# Mutating an antibody Fv against a 4-fold beta flower protein

Our target is a 4-fold beta flower protein from Sediminibacterium.

Target sequence: MHALYNHSGELIAYQYQNALVHPENMQVLGLVLGNCVFDQRARVLGKLFQQKVYNLSGEVLASKADESMPIPDDLDTAGIIQEAWKILVLIKDHSCAWVTAKTSWAPYSLAELIYAF

Starting Fv, with VH and VL each numbered sequentially: VH: EVQLVESGGGLVQPGRSLTLSCGASGFTFSRSGMHWVRQAPGKGLEWVSGISGILGSTGYADSVKGRFIISRDNAKNSLYLHMRSLTAEDTALYYCAKGQLSSSTTSLYIDYWGQGTLVTVSS VL: QSVLTQPPSVSAAPGQKVAISCSGSTSNKDLLGVSWYQQFPGTAPKLLLYDNNKRPSGIPDRFSGSKSGTSATLGITGLQTGDEAVYFCSTWDIRLKRFLFGGGTKLTVL

A model of the two together, with the target as the first chain:
């Protein structure tokens, strides 16, 4: 599992396979499919490329840790997959527009997109 | 200084419509999630509806879904609640509320409240 | 629908301490972040605590919060007659995408 951080280095979420999950309760908050990042409603939020999540304007939303974390023995992996499937069936096209990557961060993070509406 | 000022409340007959407004100042309105929370006389707080700042996504309590529509005008720093098919159970003080995401990015809360606008639904 | 449970009232004498509980229903397995609001009669709610135990500027440290799994607690020490109010707990339910509120606890200082 890989951690995702905001600009200040605060933990936003983990990526487990294609799922973005809440770091405390492992609730599925979104998907990464074909480098495209989707929220729970299957809206395209941006692109994951070279360990960074970019919005559609190419600004940085999150950085992904290089090192993987161990999978907890008590993790409900079947539950994560079932919840991820509910989002996956809403996605009609997993391709997303080309993004010209910037070095600048957006004035918001991925957290504002996945935790609120 | 953050300010939220509600208006548009009043006495209406059951089955009629009413639009509430909230004027906001002192923060970046377009990036803030905004909410309506109501309080029936002598009762507790009930979340009614919310709208996100960045994506404009909306949510509704089950009791109002299909009857109420939340909207915002970022150019006017204004939040709206369009209420249709009103019943006596909608009688309440309606608060405009500013959402805030904590620095830990795992909790959302209301950092500022307006003073409310009273809606009374009665024959 | 999911509701947070609070005792309807608590009381204690001036200078003493009180604890107000807040617990989630079965559909809200963990309280991830709890906020507390203070409401005096005839006024709007005011933010008292956020993110379980964080105080906004201007809130004295005699107001404290804690969380344990499905339960949260607001603690008030050195009670004053001016603390007499209704206290609401709240959480944002990430799954349902809505705020949940407790029923409120009326604090009487006698």
């Amino acid at each position: 599992m890989h951690a995702l951080y905001n600009h200040s280095g605060e933990l936003i979420a983990y990526q487990y396979q294609n799922a973005l999950v809440h770091p405390e309760n492992m609730q599925v908050l979104g998907l990464v499919l074909g480098n495209c990042v989707f929220d729970q409603r299957a809206r395209v939020l941006g692109k994951l490329f070279q360990q960074k999540v970019y919005n559609l304007s190419g600004e940085v939303l999150a950085s992904k840790a290089d090192e993987s974390m161990p999978i907890p023995d008590d993790l409900d992996t079947a539950g994560i997959i079932q919840e991820a499937w509910k989002i996956l069936v809403l996605i009609k096209d997993h391709s997303c527009a080309w993004v010209t990557a910037k070095t600048s961060w957006a004035p918001y993070s991925l957290a504002e997109l996945i935790y609120a509406f | 200084e953050v300010q939220l000022v509600e208006s548009g409340g009043g006495l209406v007959q059951p089955g009629r419509s009413l639009t509430l407004s909230c004027g906001a100042s002192g923060f970046t309105f377009s990036r803030s999630g905004m909410h309506w929370v109501r309080q029936a006389p002598g009762k507790g707080l009930e979340w009614v509806s919310g709208i996100s700042g960045i994506l404009g996504s909306t949510g509704y309590a089950d009791s109002v879904k299909g009857r109420f529509i939340i909207s915002r005008d970022n150019a006017k720093n204004s939040l709206y609640l369009h209420m249709r098919s009103l019943t006596a159970e909608d009688t309440a003080l309606y608060y405009c509320a500013k959402g805030q995401l904590s620095s830990s990015t795992t909790s959302l809360y209301i950092d500022y409240w307006g003073q409310g606008t009273l809606v009374t639904v009665s024959s | 629908q999911s509701v947070l449970t609070q005792p309807p009232s608590v009381s204690a004498a001036p200078g003493q301490k009180v604890a107000i509980s807040c617990s989630g229903s079965t559909s809200n397995k963990d309280l991830l972040g709890v906020s507390w609001y203070q409401q005096f009669p005839g006024t709007a709610p005011k933010l008292l605590l956020y993110d379980n135990n964080k105080r906004p500027s201007g809130i004295p440290d005699r107001f404290s919060g804690s969380k344990s799994g499905t339960s949260a607690t607001l603690g008030i020490t050195g009670l004053q007659t001016g603390d007499e109010a209704v206290y609401f707990c709240s959480t944002w339910d990430i799954r349902l995408k809505r705020f949940l509120f407790g029923g409120g606890t009326k604090l009487t200082v006698l």

Every structure here is computed, and every change in binding is a model's prediction of interface quality rather than a measurement.

## VH Ser52Arg

Benchmarked against the parent sequence, our starting Fv, VH Ser52Arg ranks lower for predicted binding. This CDR-H2 serine rests against the target's last residue, Phe117. Arginine keeps that contact and reaches target Leu113, packing against it and hydrogen bonding to its backbone. So the added contacts don't explain the result, though a long, charged side chain may be awkward beside these hydrophobic residues. We keep the serine.

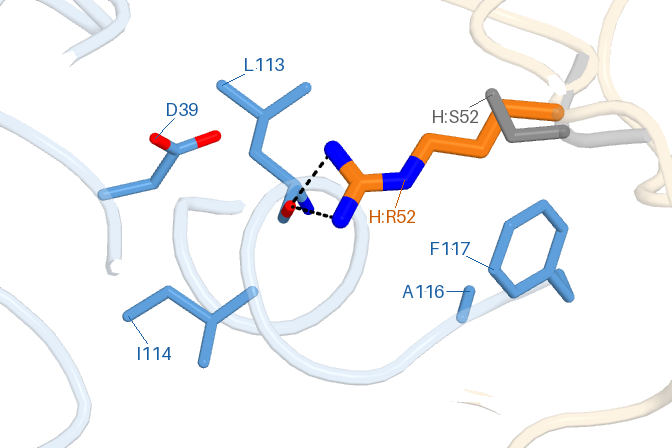
VH Ser52Arg near target Leu113 and Phe117, with the old side chain gray, the new one orange and target residues blue. The close-ups each come from a single predicted structure, whose polar contacts are dashed; some don't hold up in repeat predictions, and the text doesn't count them.

## VH Gly59Lys

After VH Gly59Lys, the Fv is predicted to hold the target about as tightly as the parent sequence does. The CDR-H2 glycine only grazes target Phe117, whereas lysine lies against it. Meanwhile, VL Trp92 and Ile94 lose their contacts with target Tyr115. Gains and losses may cancel, and glycine stays.

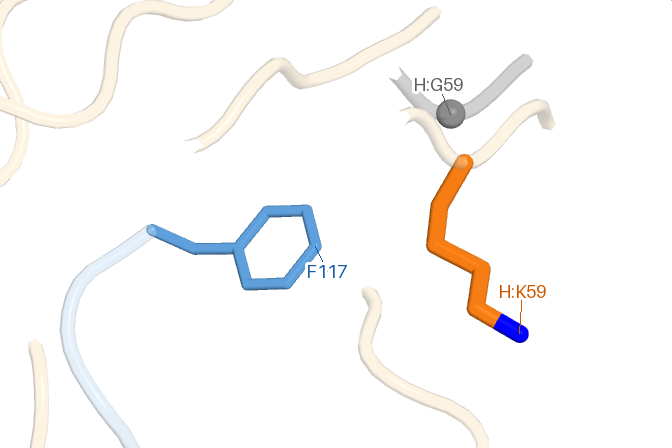
VH Gly59Lys beside target Phe117.

## VH Ser52Val, VH Ser103His and VL Arg95Val

For VH Ser52Val, VH Ser103His and VL Arg95Val together, predicted binding is lower. VH Val52 meets target Phe117 as serine did. In CDR-H3, histidine turns a glancing contact with target Glu10 into packing and hydrogen bonds to target Asn6. VL position 95 remains peripheral. These contacts reveal no culprit, and we take none of the three forward.

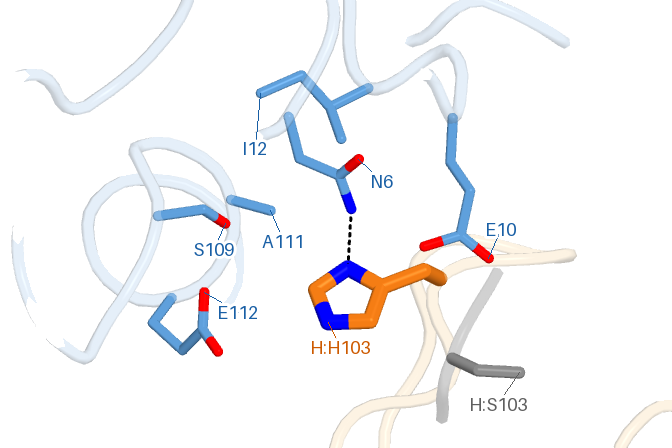
VH Ser103His near target Asn6, Glu10 and Glu112.

## VH Ile51Val

What we model next is VH Ile51Val, and it appears to leave binding unaffected. Both side chains merely brush target Phe117, so trimming a carbon from this CDR-H2 residue probably matters little. The parent sequence stands.

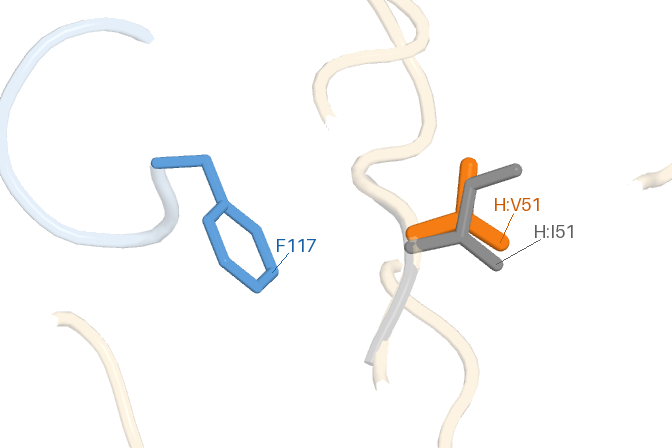
VH Ile51Val with target Phe117.

## VH Leu108Tyr

As a variant of the parent sequence, VH Leu108Tyr is a stronger predicted binder. Leucine at this CDR-H3 position has no lasting contact with the target. Tyrosine reaches target Ala116 and Phe117, and its ring plausibly fills space beside that hydrophobic tail. VH Ile54, Leu101 and Thr105 gain packing too.

Notice that a backbone hydrogen bond from VH Thr58 to target Arg41 disappears. It has vanished in every design so far, whatever the outcome, so it tells us little. We adopt the tyrosine.

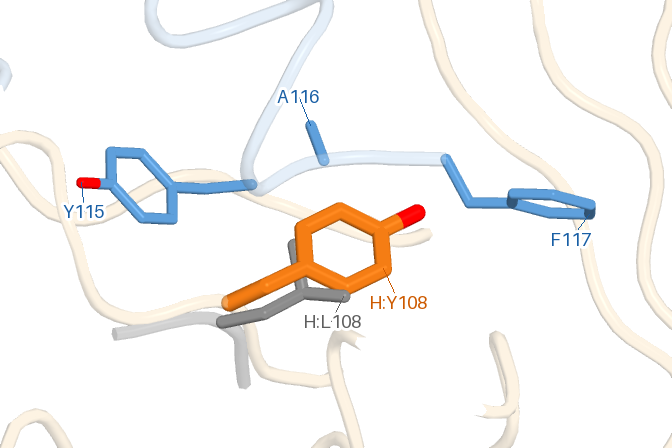
VH Leu108Tyr beside target Tyr115, Ala116 and Phe117.

## VL Arg95Lys

Set against the new parent sequence, VL Arg95Lys ranks about equally for predicted binding. The CDR-L3 arginine skims target Gln27 and Gln40. Lysine preserves the charge and also approaches target Arg41 and Glu83, but engages none of them firmly. We stay with arginine.

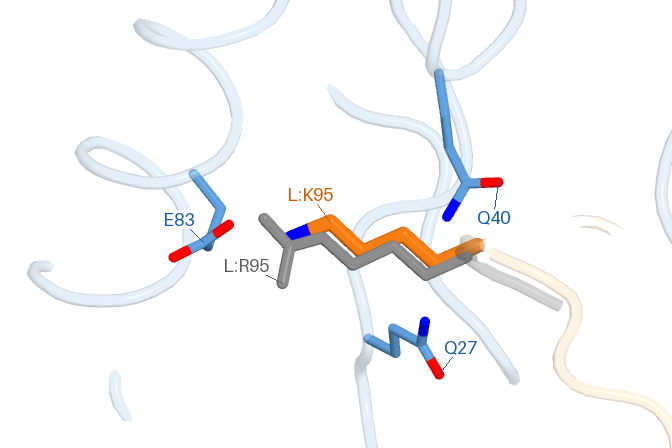
VL Arg95Lys near target Gln27, Gln40 and Glu83.

## VL Asp30Gly

After VL Asp30Gly, the Fv is expected to grip the target more tightly than the parent sequence does. Neither residue makes a steady target contact, but the CDR-L1 neighbor, VL Lys29, now packs against target Asn25. The effect is presumably indirect: glycine may let the loop settle, or removing a negative charge may help near target Glu24. Glycine joins the parent sequence.

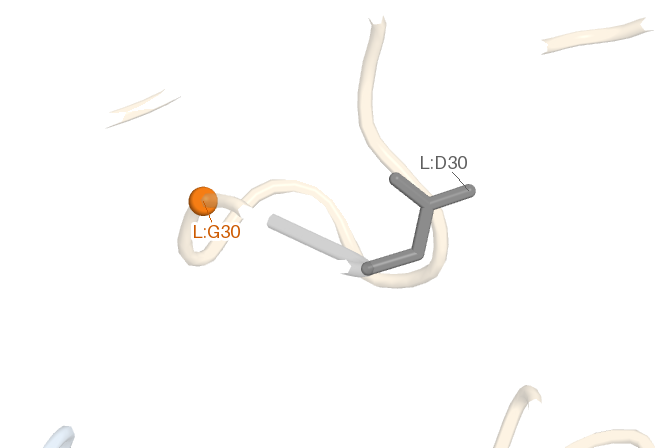
VL Asp30Gly, with the old binder overlaid on the new pose and no target residue close enough to draw.

## VH Ser57Thr, VL Gly33Pro and VL Ile94Leu

With VH Ser57Thr, VL Gly33Pro and VL Ile94Leu, computed binding is lower. VH Thr57 preserves the serine's hydrogen bond to target Arg43 and its packing on Phe117. VL Leu94 still meets target Tyr115, and VL position 33 stays out of contact.

The losses lie elsewhere. VL Leu32 leaves target His22 and Asn25, and the framework residue VL Lys67 loses its salt bridge to target Glu24. Proline restricts the backbone and could be reshaping CDR-L1, but this design doesn't isolate it. We set all three aside.

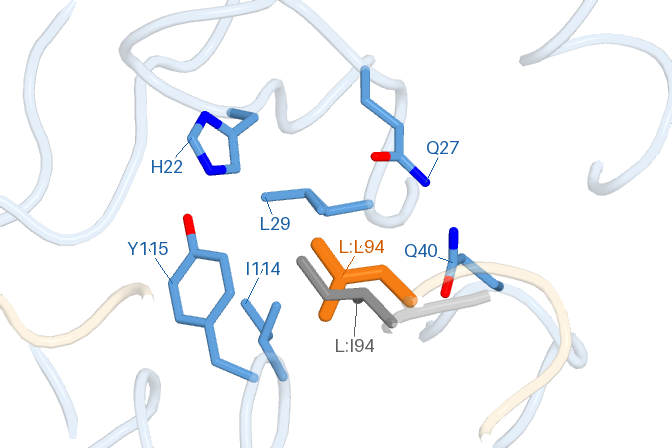
VL Ile94Leu among target His22, Gln27 and Tyr115.

## VL Ile94Leu

Here we model VL Ile94Leu alone, and binding appears unaffected. Either hydrophobic isomer packs against target Tyr115 from CDR-L3. That shifts suspicion for the previous result toward the other two mutations, or the combination. We retain isoleucine.

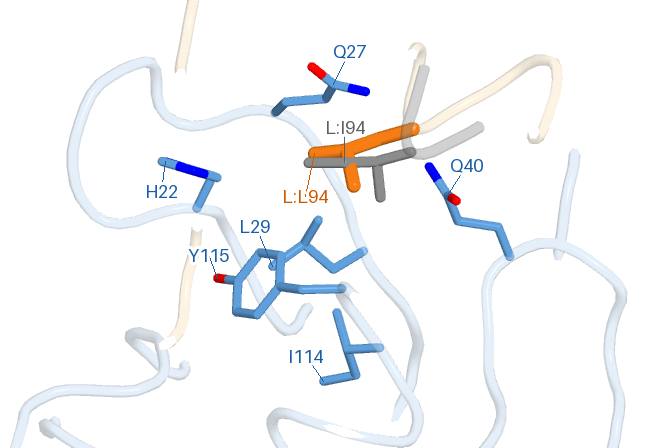
VL Ile94Leu near target Gln40, Ile114 and Tyr115.

## VL Leu32Met

VL Leu32Met makes a weaker predicted binder than the parent sequence. Leucine sits against His22, Glu24 and Asn25 in a target loop, and methionine keeps His22 and Asn25 but gives up Glu24. A branched side chain may fit this surface better than a slender, flexible one. Leucine stays.

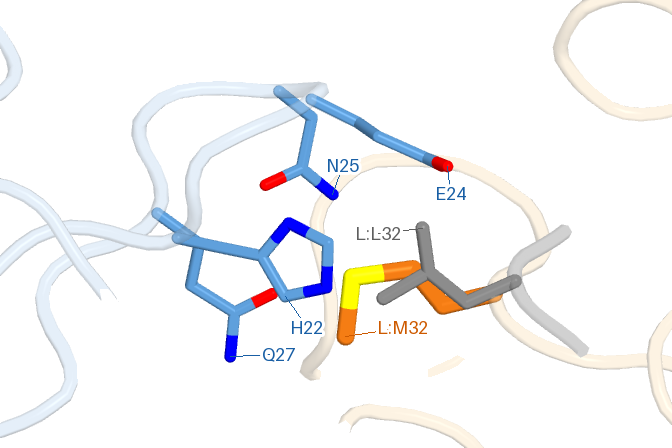
VL Leu32Met against target His22, Glu24 and Asn25.

## VH Ser57Gly, VH Tyr108Leu and VL Arg95Asn

Compared with the parent sequence, the design with VH Ser57Gly, VH Tyr108Leu and VL Arg95Asn ranks far lower for predicted binding. Without its hydroxyl, VH position 57 loses the hydrogen bond to target Arg43, and its hold on Phe117 fades. VH Leu108 gives up target Ala116 and Phe117. VL Asn95 trades packing on target Gln40 for a hydrogen bond to Gln27.

Undoing our earlier tyrosine gain probably contributes, but we can't divide the cost among the three. None is kept.

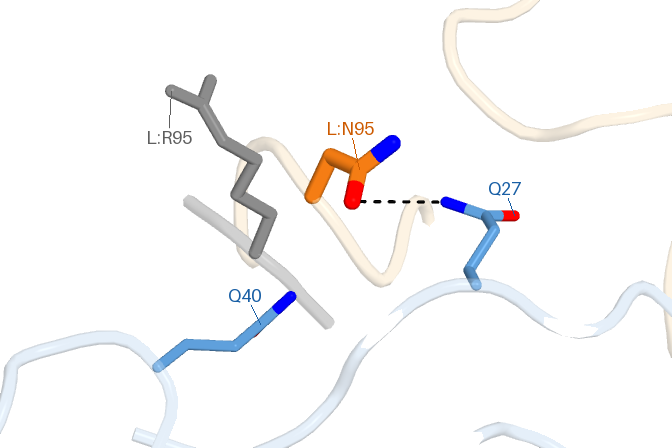
VL Arg95Asn near target Gln27 and Gln40.

## VH Thr58Leu

After VH Thr58Leu, the modeled grip on the target is about as tight as before. Both residues sit at the fringe of target Phe117, so the added hydrophobic bulk seems to find little to cover. VH Gly53 gains a backbone hydrogen bond with Phe117, without evident benefit. The parent sequence is unchanged.

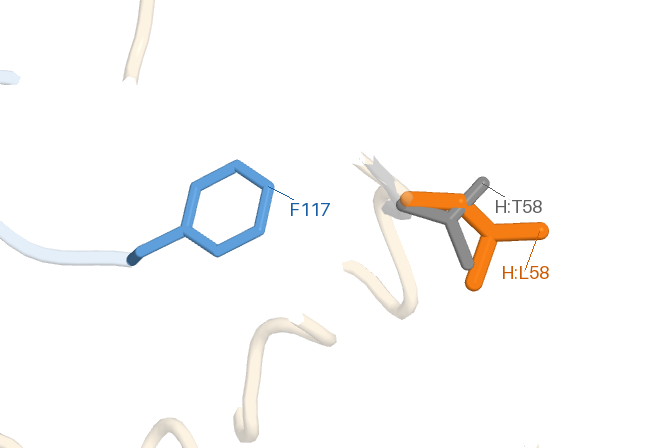
VH Thr58Leu with target Phe117.

## VH Thr58Asn, VL Arg95Lys and VL Lys97Met

For VH Thr58Asn, VL Arg95Lys and VL Lys97Met, predicted binding is higher. VH Asn58 remains marginal. VL Lys95 swaps the arginine's packing on target Gln40 for a salt bridge with Glu83, although the like charge of target Lys86 is close. In the same CDR-L3 loop, Met97 gives up the lysine's hydrogen bond to the target Ile114 backbone, keeps Phe117 and adds packing on Arg41. An uncharged chain may suit a spot between an aromatic ring and an arginine.

VH Tyr108 also gains a hydrogen bond to the target Phe117 backbone. Remember that VL Arg95Lys alone made little difference on an earlier parent sequence, so the credit belongs to the set. We carry all three forward.

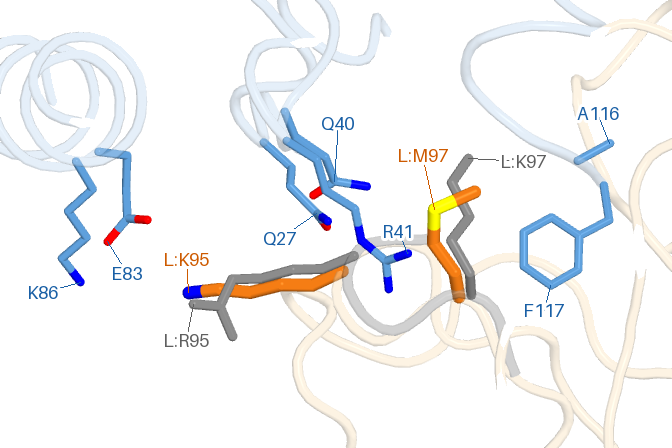
VL Lys97Met and Arg95Lys near target Arg41, Glu83, Lys86 and Phe117.

## VH Tyr108Trp

Now we model VH Tyr108Trp, and it appears to impair binding severely. Tryptophan still packs against target Ala116, but its hydrogen bond goes to the backbone of Tyr115 instead of Phe117. Farther off, hydrogen bonds disappear between VH Leu55 and target Arg43, VL Asn28 and target Gln27, and VL Lys29 and target Asn25. The larger ring may be nudging the whole Fv out of position. We keep tyrosine.

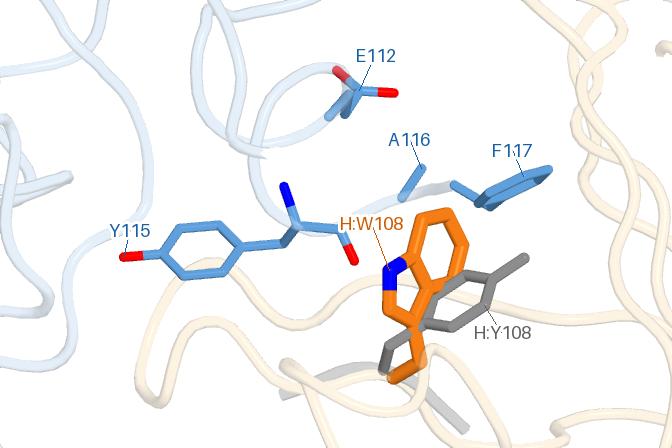
VH Tyr108Trp beside target Tyr115, Ala116 and Phe117.

## VH Gly59Tyr

As a variant of the parent sequence, VH Gly59Tyr is a much weaker predicted binder. Where glycine grazed target Phe117, tyrosine only brushes Tyr115 and Ala116. VH Arg31 comes away from target Pro107, VH Ile54 from Glu112, and VH Leu55 loses its backbone hydrogen bond to Arg43. Lysine was tolerated here on the starting Fv, so the difficulty may be a broad, rigid ring that cannot bend away. Glycine remains.

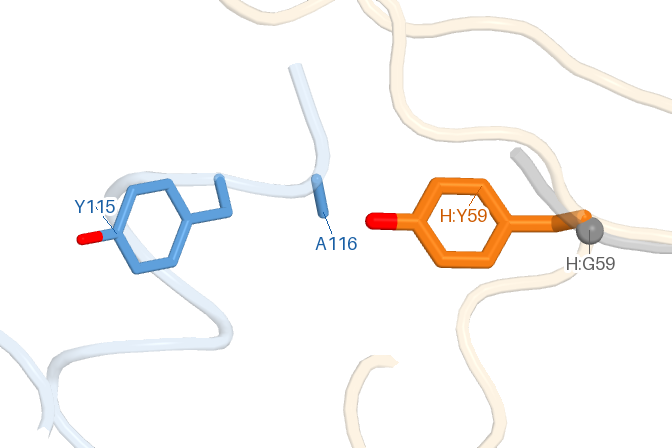
VH Gly59Tyr near target Tyr115 and Ala116, with the old binder overlaid on the new pose.

## What the target wants from a binder

Our best design carries VH Thr58Asn and Leu108Tyr with VL Asp30Gly, Arg95Lys and Lys97Met. Its predicted binding is far better than the starting Fv's, and its interface is modeled with confidence.

Final sequence: VH: EVQLVESGGGLVQPGRSLTLSCGASGFTFSRSGMHWVRQAPGKGLEWVSGISGILGSNGYADSVKGRFIISRDNAKNSLYLHMRSLTAEDTALYYCAKGQLSSSTTSYYIDYWGQGTLVTVSS VL: QSVLTQPPSVSAAPGQKVAISCSGSTSNKGLLGVSWYQQFPGTAPKLLLYDNNKRPSGIPDRFSGSKSGTSATLGITGLQTGDEAVYFCSTWDIKLMRFLFGGGTKLTVL

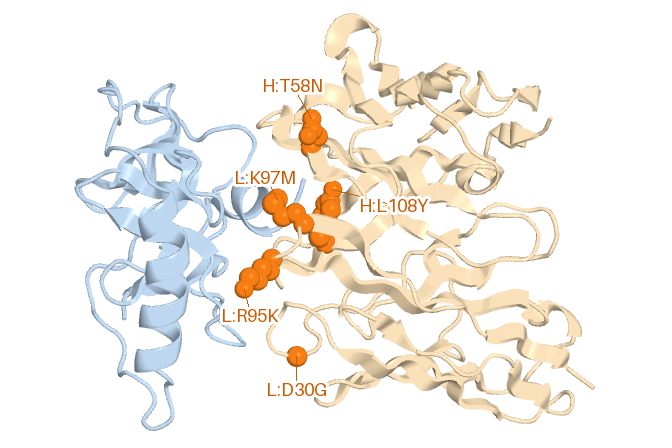
The final complex, with the target pale blue, the binder pale orange and side chains that differ from the start as orange spheres.

The predictions favor a close fit around the target's C-terminal stretch, from Ala111 to Phe117. VH His35, Ser52 and Ser57 and VL Trp92 and Met97 surround Phe117, while hydrophobic VH Ile54, Leu55 and Leu101 cover the preceding helix. At VH 108, tyrosine does better than leucine or tryptophan, combining packing with a hydrogen bond to the target backbone. At VL 94, either isoleucine or leucine serves against target Tyr115.

Around that core, the favored design keeps a hydroxyl at VH 57 for target Arg43, leucine at VL 32 and glycine at VL 30. Lysines at VL 67 and 95 pair with target Glu24 and Glu83, although VL Lys95 and Met97 are favored only as a set with VH Asn58.

The predictions argue against arginine at VH 52, tyrosine at VH 59, tryptophan at VH 108 and methionine at VL 32. Above all, they favor side chains that fit the target's tail while leaving the surrounding loops in contact.